Engineer: How does a small helical binder cover a site that mixes greasy and aromatic strand residues with charged groups and loop backbone in need of hydrogen bonds? The target is a surface-adhesin protein E-like domain-containing protein from Acinetobacter.

Its sequence is: MNNKFLIHCSVLFALSVPLSHGANWTAVSIKDDHSLYYDEESIKIVNGDTNLKQVWQKVIFRIDTENTRKNDYMLSLEYFNCEDGKRALKKLYIYNANRTLKYNFTHEKLKFEDIVPESFSEIVFKSVCLKA

The 70-residue minibinder starts as: MTKLEKKRAELIKRFLKLAKDYYKSLKKQIDEEGEGELSEEEKEEKIAITLKFLLIYLLIINWPANDDDQ

Structure prediction before any mutation:
């Protein structure tokens, strides 16, 4: 039996449980001006609705812009309706590189929109809704 | 117009519609949240900042995943 594989899985499981703020970020896009990630371990069913799942995403800004500095980042909470292929933004947090909260916003009422085909959001949708 | 240019034009149209719809809902929500606490100027500033970050975010997540053609 290959014990390397079992040991690897056990270590990752133990780390993910006690390190909620040490999320395992999966890269979706790495571009010159920003990168986009999602936290596969944050995927949860919302309000007991098996068709409605949430996931945390992260955008890291890689250059200075008018509105953001290099290494500032966004955390966003996305809802995906896996039945009809729609998404909604629930929460958006903007942090400085030093992890100081710069701005935040929470939608009171969700606005579900169609997922743009072949977009980065569609990549995340497929991972959230088509993965067990 | 090339196939890529048509896709980008459609994305821009869709993005502008999303921005308009989000502006309406943001204005309503922020006006209600700021009632009695924020001046009209402070409400307008909050709306503008929120919409700006929201549009930056929406552009990122809706961008074509295979946009290496330019």
């Amino acid at each position: 039996m290959n014990n390397k594989f079992l040991i690897h899985c056990s270590v990752l499981f133990a780390l993910s449980v006690p390190l909620s703020h040490g999320a395992n970020w999966t890269a979706v896009s790495i571009k010159d001006d920003h990168s986009l990630y999602y936290d596969e371990e944050s995927i949860k069913i919302v309000n007991g609705d098996t068709n409605l799942k949430q996931v945390w995403q992260k955008v890291i800004f890689r250059i200075d812009t008018e509105n953001t500095r290099k290494n500032d980042y966004m955390l966003s909470l996305e809802y995906f309706n896996c039945e009809d292929g729609k998404r909604a933004l629930k929460k958006l947090y903007i942090y400085n590189a030093n992890r100081t909260l710069k701005y935040n916003f929470t939608h009171e009422k969700l606005k579900f929109e169609d997922i743009v085909p072949e977009s980065f959001s569609e990549i995340v949708f497929k991972s959230v809704c088509l993965k067990a | 117009m090339t196939k890529l240019e048509k896709k980008r034009a459609e994305l821009i149209k869709r993005f502008l519609k999303l921005a308009k719809d989000y502006y309406k809902s943001l204005k309503k929500q922020i006006d209600e949240e700021g009632e009695g606490e924020l001046s009209e100027e402070e409400k307008e500033e909050k709306i503008a900042i929120t919409l700006k970050f929201l549009l930056i975010y929406l552009l990122i997540i809706n961008w074509p995943a295979n946009d290496d053609d330019q």

Analyst: It has to match both shape and polarity. The structures and outcomes here are a model's predictions, likely but unverified by measurement. Swaps are always in the binder, and each mutant is compared with the current lead, initially the starting sequence.

Engineer: What happens with Q29G in helix 1, plus Y57V and N62M in helix 2?

Analyst: This mutant is predicted to be deleterious. Glycine gives up Q29's hydrogen bonds to the target backbone at T106 and E108. Y57 bonds to the target's Q57, S76 and E78, whereas valine only rests against target M74. M62, like the asparagine, meets target V116. The lost bonds may matter, but no single swap can be blamed.

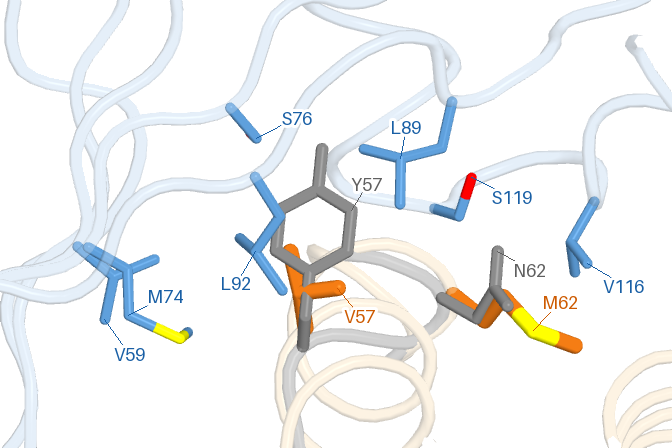
Y57V and N62M near target M74, S76 and V116, with old side chains gray, new ones orange and target residues blue. Dashes in these pictures mark polar contacts in a single prediction; the text counts only contacts that most of the models share.

Engineer: And R14Q and Y22N in helix 1, with I61K in helix 2?

Analyst: Together they are predicted to be deleterious. Q14 hardly reaches target V116, where arginine rests, and N22 loses the tyrosine's contacts with target H107 and E113. K61 leaves target R87 and forms a salt bridge with target E78, apparently too little compensation.

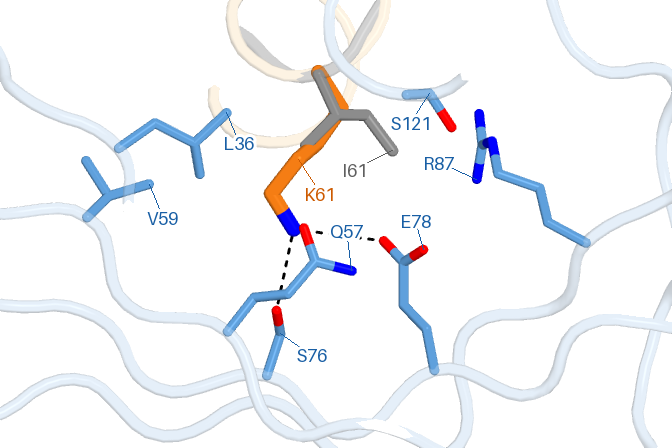
I61K among target L36, Q57, E78 and R87.

Engineer: What about Y57T with N62Q?

Analyst: The pair is predicted to be beneficial and becomes the current lead. Q62 still lies against target V116, adds target R87 and I115, and hydrogen-bonds to the target backbone at D114 and V116. Its extra methylene plausibly brings the amide within reach of that loop. T57 keeps only target M74 among the tyrosine's partners, so glutamine is the likelier contributor, though neither swap is tested alone.

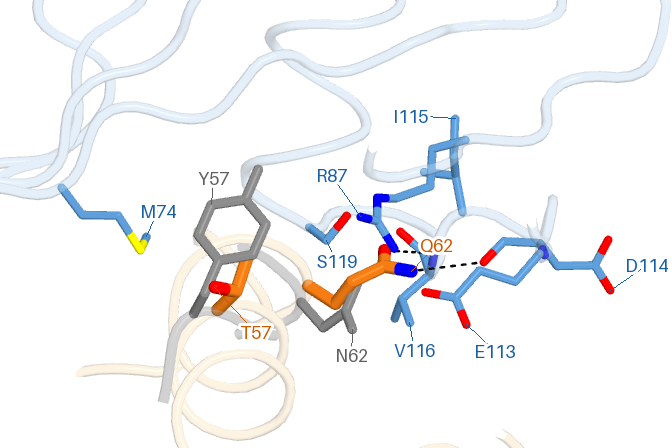
Y57T and N62Q with target M74, R87, D114 and V116.

Engineer: From there, how do Q29E, I56Q and W63L fare?

Analyst: They are predicted to be strongly deleterious. E29 loses the bonds to the target backbone at T106 and E108, perhaps because a carboxylate cannot donate them as an amide can. In the loop after helix 2, L63 loses tryptophan's packing and backbone bond with target F120. Q56, in helix 2, stays against target F61.

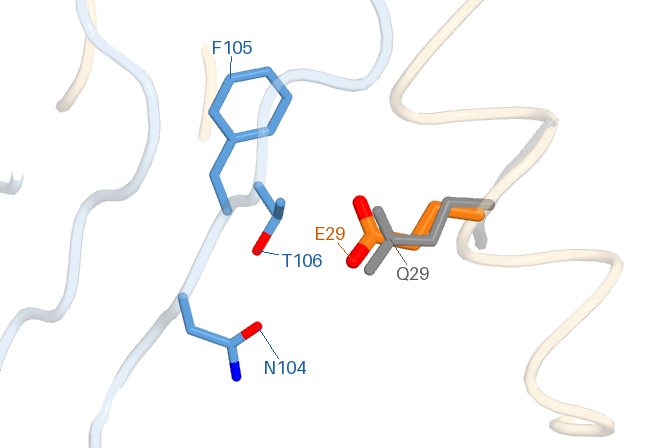
Q29E beside target N104, F105 and T106, with the old binder laid onto the new pose.

Engineer: Consider T50I and L54M in helix 2, with Q70N at the terminus.

Analyst: This combination is predicted to be neutral, so the current lead stays. I50 gives up threonine's hydrogen bond to target Y103, while M54 settles against target L89 and H107, which leucine only grazes. N70 makes closer contact with target K31. Gains and losses may cancel.

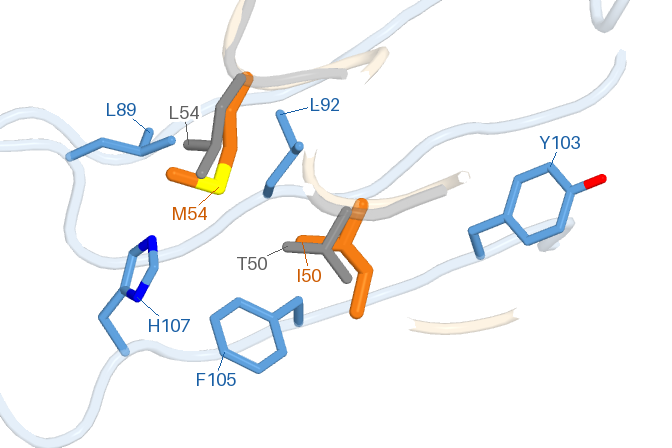
L54M and T50I with target L89, Y103, F105 and H107.

Engineer: What do Q62Y, W63H and Q70Y do?

Analyst: Their joint effect is predicted to be deleterious. Y62 still touches target V116 but lacks glutamine's bonds to the target backbone, a plausible cause. H63 preserves both the packing and the backbone bond with target F120, and position 70 goes from marginal contact to nothing lasting.

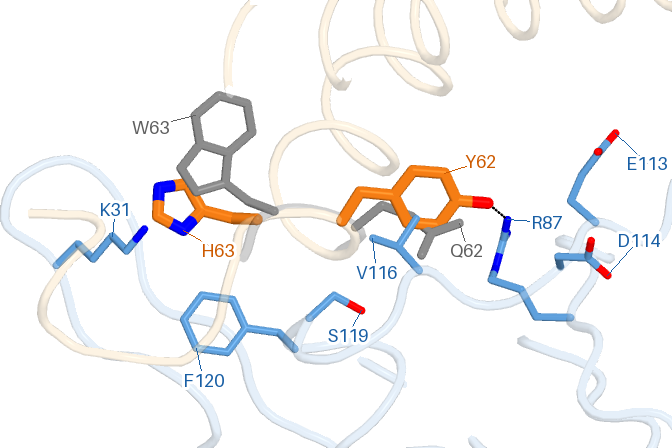
Q62Y and W63H near target D114, V116 and F120.

Engineer: How about I49V, I56Q and I61V, all in helix 2?

Analyst: These are predicted to be deleterious. V61 keeps its backbone bond with target S121 but no longer reaches target R87. V49 stays on target Y103, and Q56 adds a hydrogen bond to target T65. Less hydrocarbon against the target may be the cost, though the contacts change little.

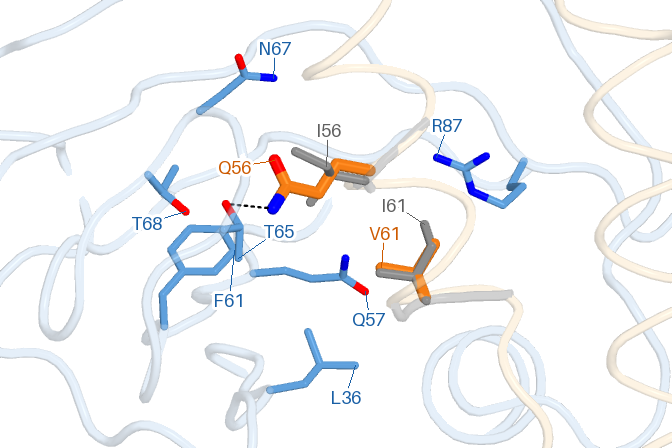
I61V and I56Q with target L36, F61, T65 and R87.

Engineer: Take K52Y and L58K in helix 2, with A65L in the following loop.

Analyst: That mutant is predicted to be severely deleterious. Y52 replaces a salt bridge to target E66 with packing, while K58 gains one to target E113, which leucine scarcely meets. L65 keeps its backbone bond with target E118 but shifts from target F120 to S119. These trades don't readily explain so large a drop.

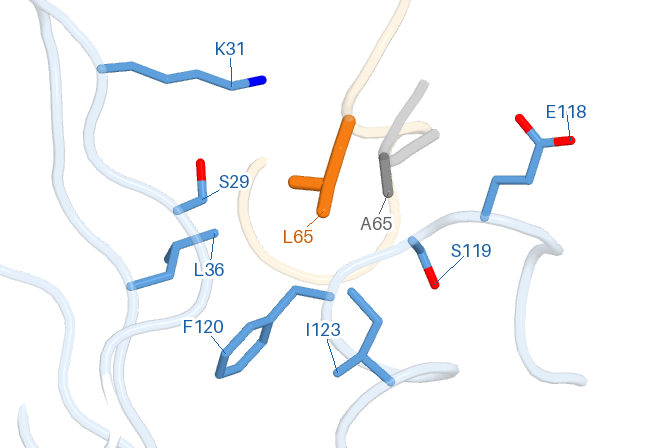
A65L beside target E118, S119, F120 and I123.

Engineer: And T50I, F53Q and Q62N?

Analyst: The set is predicted to be deleterious, and the pose shifts. F53, in helix 2, spans the target's N67, T68, L92, I94 and Y103, of which glutamine retains only I94. N62 touches target R87 but loses the backbone bonds, consistent with too short a reach. I50 packs against target Y103 in place of hydrogen bonding to it.

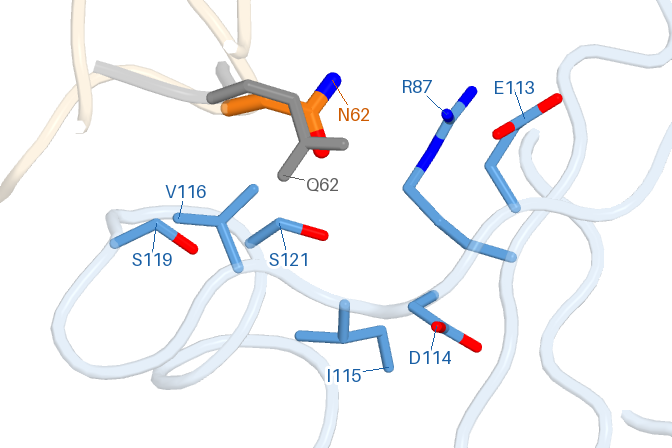
Q62N near target R87, D114 and V116.

Engineer: What follows from Y22R, L54P and Q62M?

Analyst: The outcome is predicted to be strongly deleterious. R22 trades packing against target H107 and K111 for a salt bridge to target E113, but sits near the positive target R87. M62 cannot reproduce the amide's hydrogen bonds. P54 gains contact with target L92, Y103 and F105, yet proline lacks a backbone NH and probably strains helix 2.

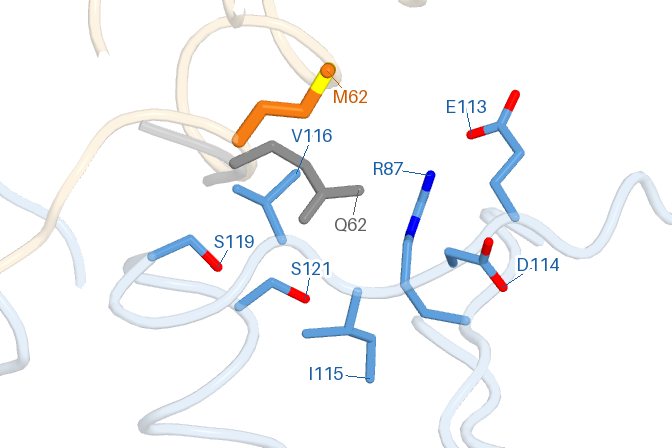
Q62M with target R87, D114, I115 and V116.

Engineer: What about K52H with Q62K?

Analyst: This pair is predicted to be severely deleterious. It removes the lysine that pairs with target E66 and the glutamine that bonds to the target backbone. The mutant cannot be placed reliably on the target, so its new contacts are unknown.

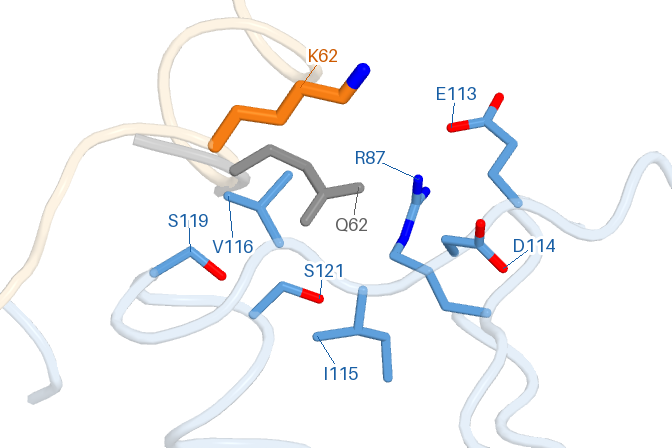
Q62K with target R87, E113 and V116.

Engineer: And L18V in helix 1, with Q29Y and Q62Y?

Analyst: They are predicted to be deleterious. V18 loses a faint contact with target E113. Both tyrosines find side-chain hydrogen bonds, Y29 with target N104 and Y62 with target R87 and E113, but both forfeit the glutamines' bonds to the target backbone. Those bonds seem hard to replace.

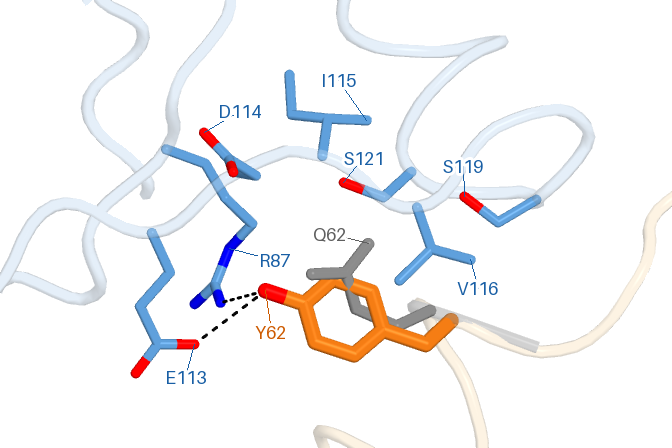
Q62Y among target R87, E113, V116 and S121.

Engineer: How do I61F and W63L compare?

Analyst: Their effect is predicted to be strongly deleterious. The new phenylalanine leaves target R87 for target Q57 and V59. L63 keeps the backbone bond with target F120 but loses tryptophan's packing there. Both mutants carrying W63L fall steeply, which suggests that a ring helps, although neither isolates the swap.

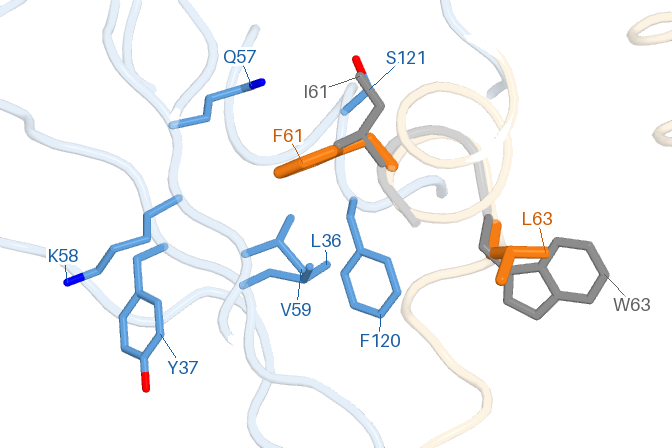
I61F and W63L near target L36, Q57, V59 and F120.

Engineer: What of K52T and I56V?

Analyst: The two are predicted to be deleterious. Threonine loses the salt bridge to target E66, and valine only brushes target F61, against which isoleucine packs. Both may simply be too short.

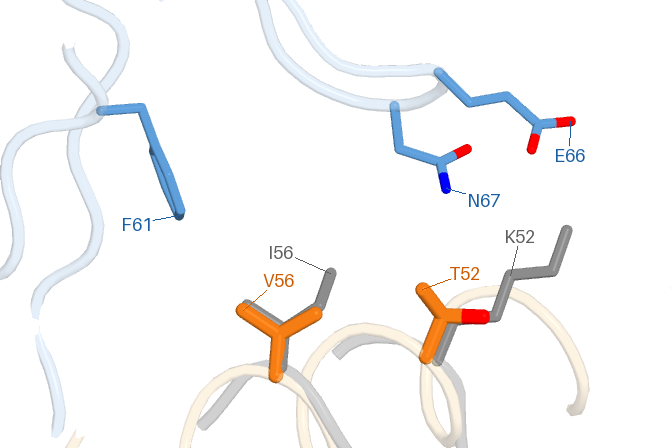
K52T and I56V with target F61, E66 and N67.

Engineer: Consider L18N, T57Y and the loop swap P64M.

Analyst: This mutant is predicted to be beneficial, and all three swaps enter the current lead. Where threonine meets only target M74, Y57 also covers target L89 and L92 and hydrogen-bonds to target Q57, S76 and E78. A ring tipped with a hydroxyl seems well suited to this mixed patch. N18 and M64 remain marginal contacts, though they may contribute. Elsewhere, binder D21 gains a salt bridge with target K111.

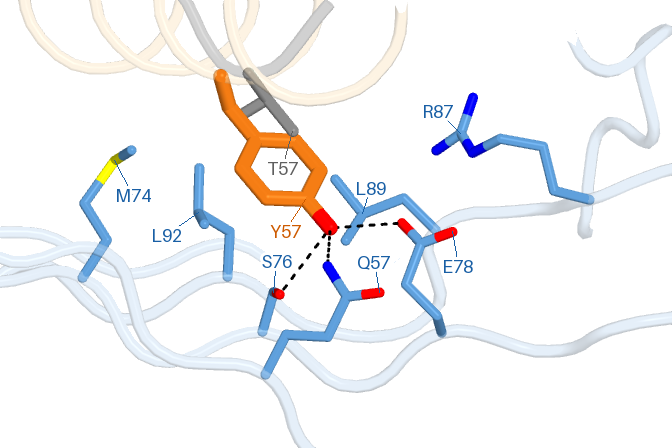
T57Y among target Q57, M74, S76, E78, L89 and L92.

Engineer: From that lead, what do L54Y, Q62M and A65I give?

Analyst: The result is predicted to be deleterious. M62 stays on target V116 but loses hydrogen bonds to target E113 and the neighboring backbone. Y54 meets target L89 in place of target L92 and F105. I65 adds packing against target E118 and S119, seemingly not enough to offset those losses.

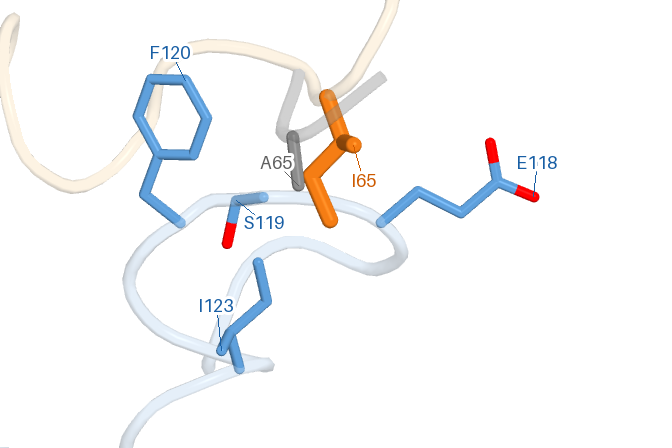
A65I near target E118, S119, F120 and I123, with the old binder laid onto the new pose.

Engineer: And N18L, T50I and L58Y?

Analyst: These are predicted to be beneficial and carry forward into the current lead. Each firms up a glancing contact: L18 rests on target K111, I50 on target Y103, and Y58 both packs against and hydrogen-bonds to target E113. The credit belongs to the set, especially as T50I also appears in mutants predicted to be neutral or deleterious.

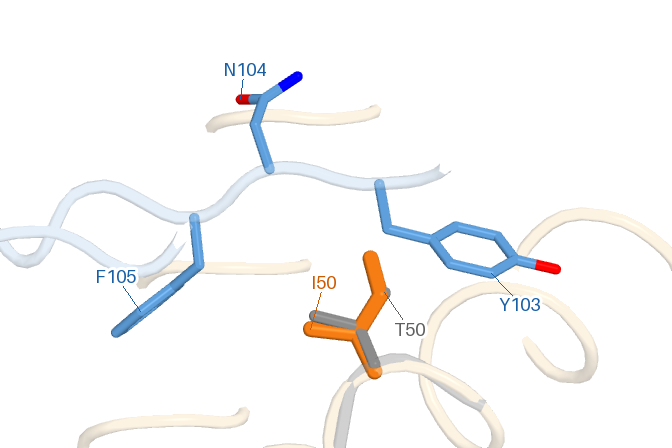
T50I beside target Y103, N104 and F105.

Engineer: What about L26V and E33Q in helix 1, with Y58H?

Analyst: That combination is predicted to be strongly deleterious. H58 keeps the hydrogen bond to target E113 but loses the packing. V26 still meets target F105, and Q33 loses only a faint touch on target N104. Binder R14, K17 and L18 also lose contacts with the target's loop, so a loosened helix 1 may contribute.

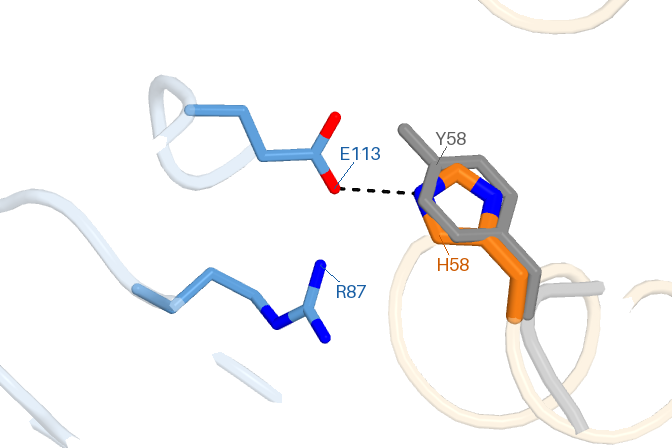
Y58H with target R87 and E113.

Engineer: How does K28E in helix 1 fare with F53K and A65D?

Analyst: The mutant is predicted to be severely deleterious. E28 loses the salt bridge with target E108. K53 pairs with target D72 but abandons target I94 and Y103, which probably suit the phenyl ring better. D65 loses alanine's backbone bond with target E118 and hardly touches target F120.

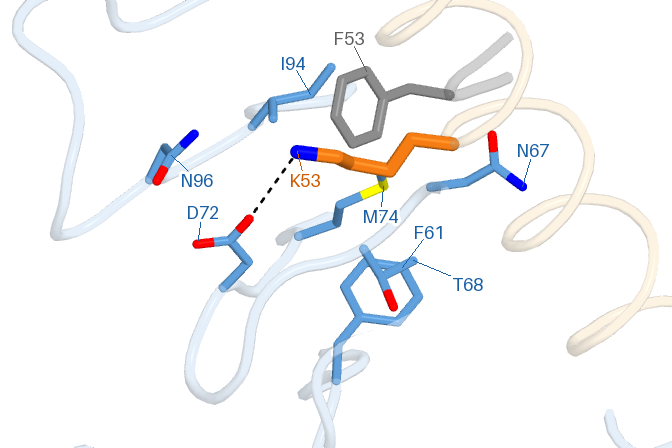
F53K among target F61, T68, D72, M74 and I94.

Engineer: Which design comes out best overall?

Analyst: The current lead, which differs from the start by T50I, L58Y, N62Q and P64M. Together these swaps are predicted to be strongly beneficial, and the interface is modelled with confidence.

Its sequence is: MTKLEKKRAELIKRFLKLAKDYYKSLKKQIDEEGEGELSEEEKEEKIAIILKFLLIYYLIIQWMANDDDQ

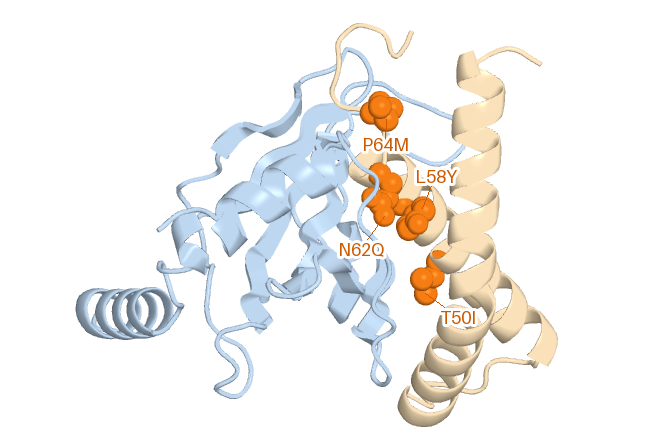
The whole final complex, with the target pale blue, the binder pale orange and side chains that differ from the start as orange spheres.

Engineer: So what does this target want from a binder?

Analyst: The predictions favor a largely hydrophobic helix 2 across the target's strands: I49, I50 and F53 around target Y103, L54 on target L92 and F105, I56 on target F61, and I61 on target L36. They favor tyrosine where packing and hydrogen bonding coincide, at binder 57 by target S76 and E78, and at binder 58 by target E113.

Exposed target backbone appears best met by glutamines at binder 29 and 62 and by the binder's own backbone at 61, 63 and 65, with a ring at 63 against target F120 and a small alanine at 65. Binder Y22 and L26 cover target F105, while binder D21 and K28 complement target K111 and E108.

Because the swaps come in groups, these preferences are inferences. The predictions disfavor mutants that replace either glutamine, put polar residues at 53, shorten 56 or 61, or place proline at 54 or leucine at 63, and a new salt bridge is no assurance of better predicted binding.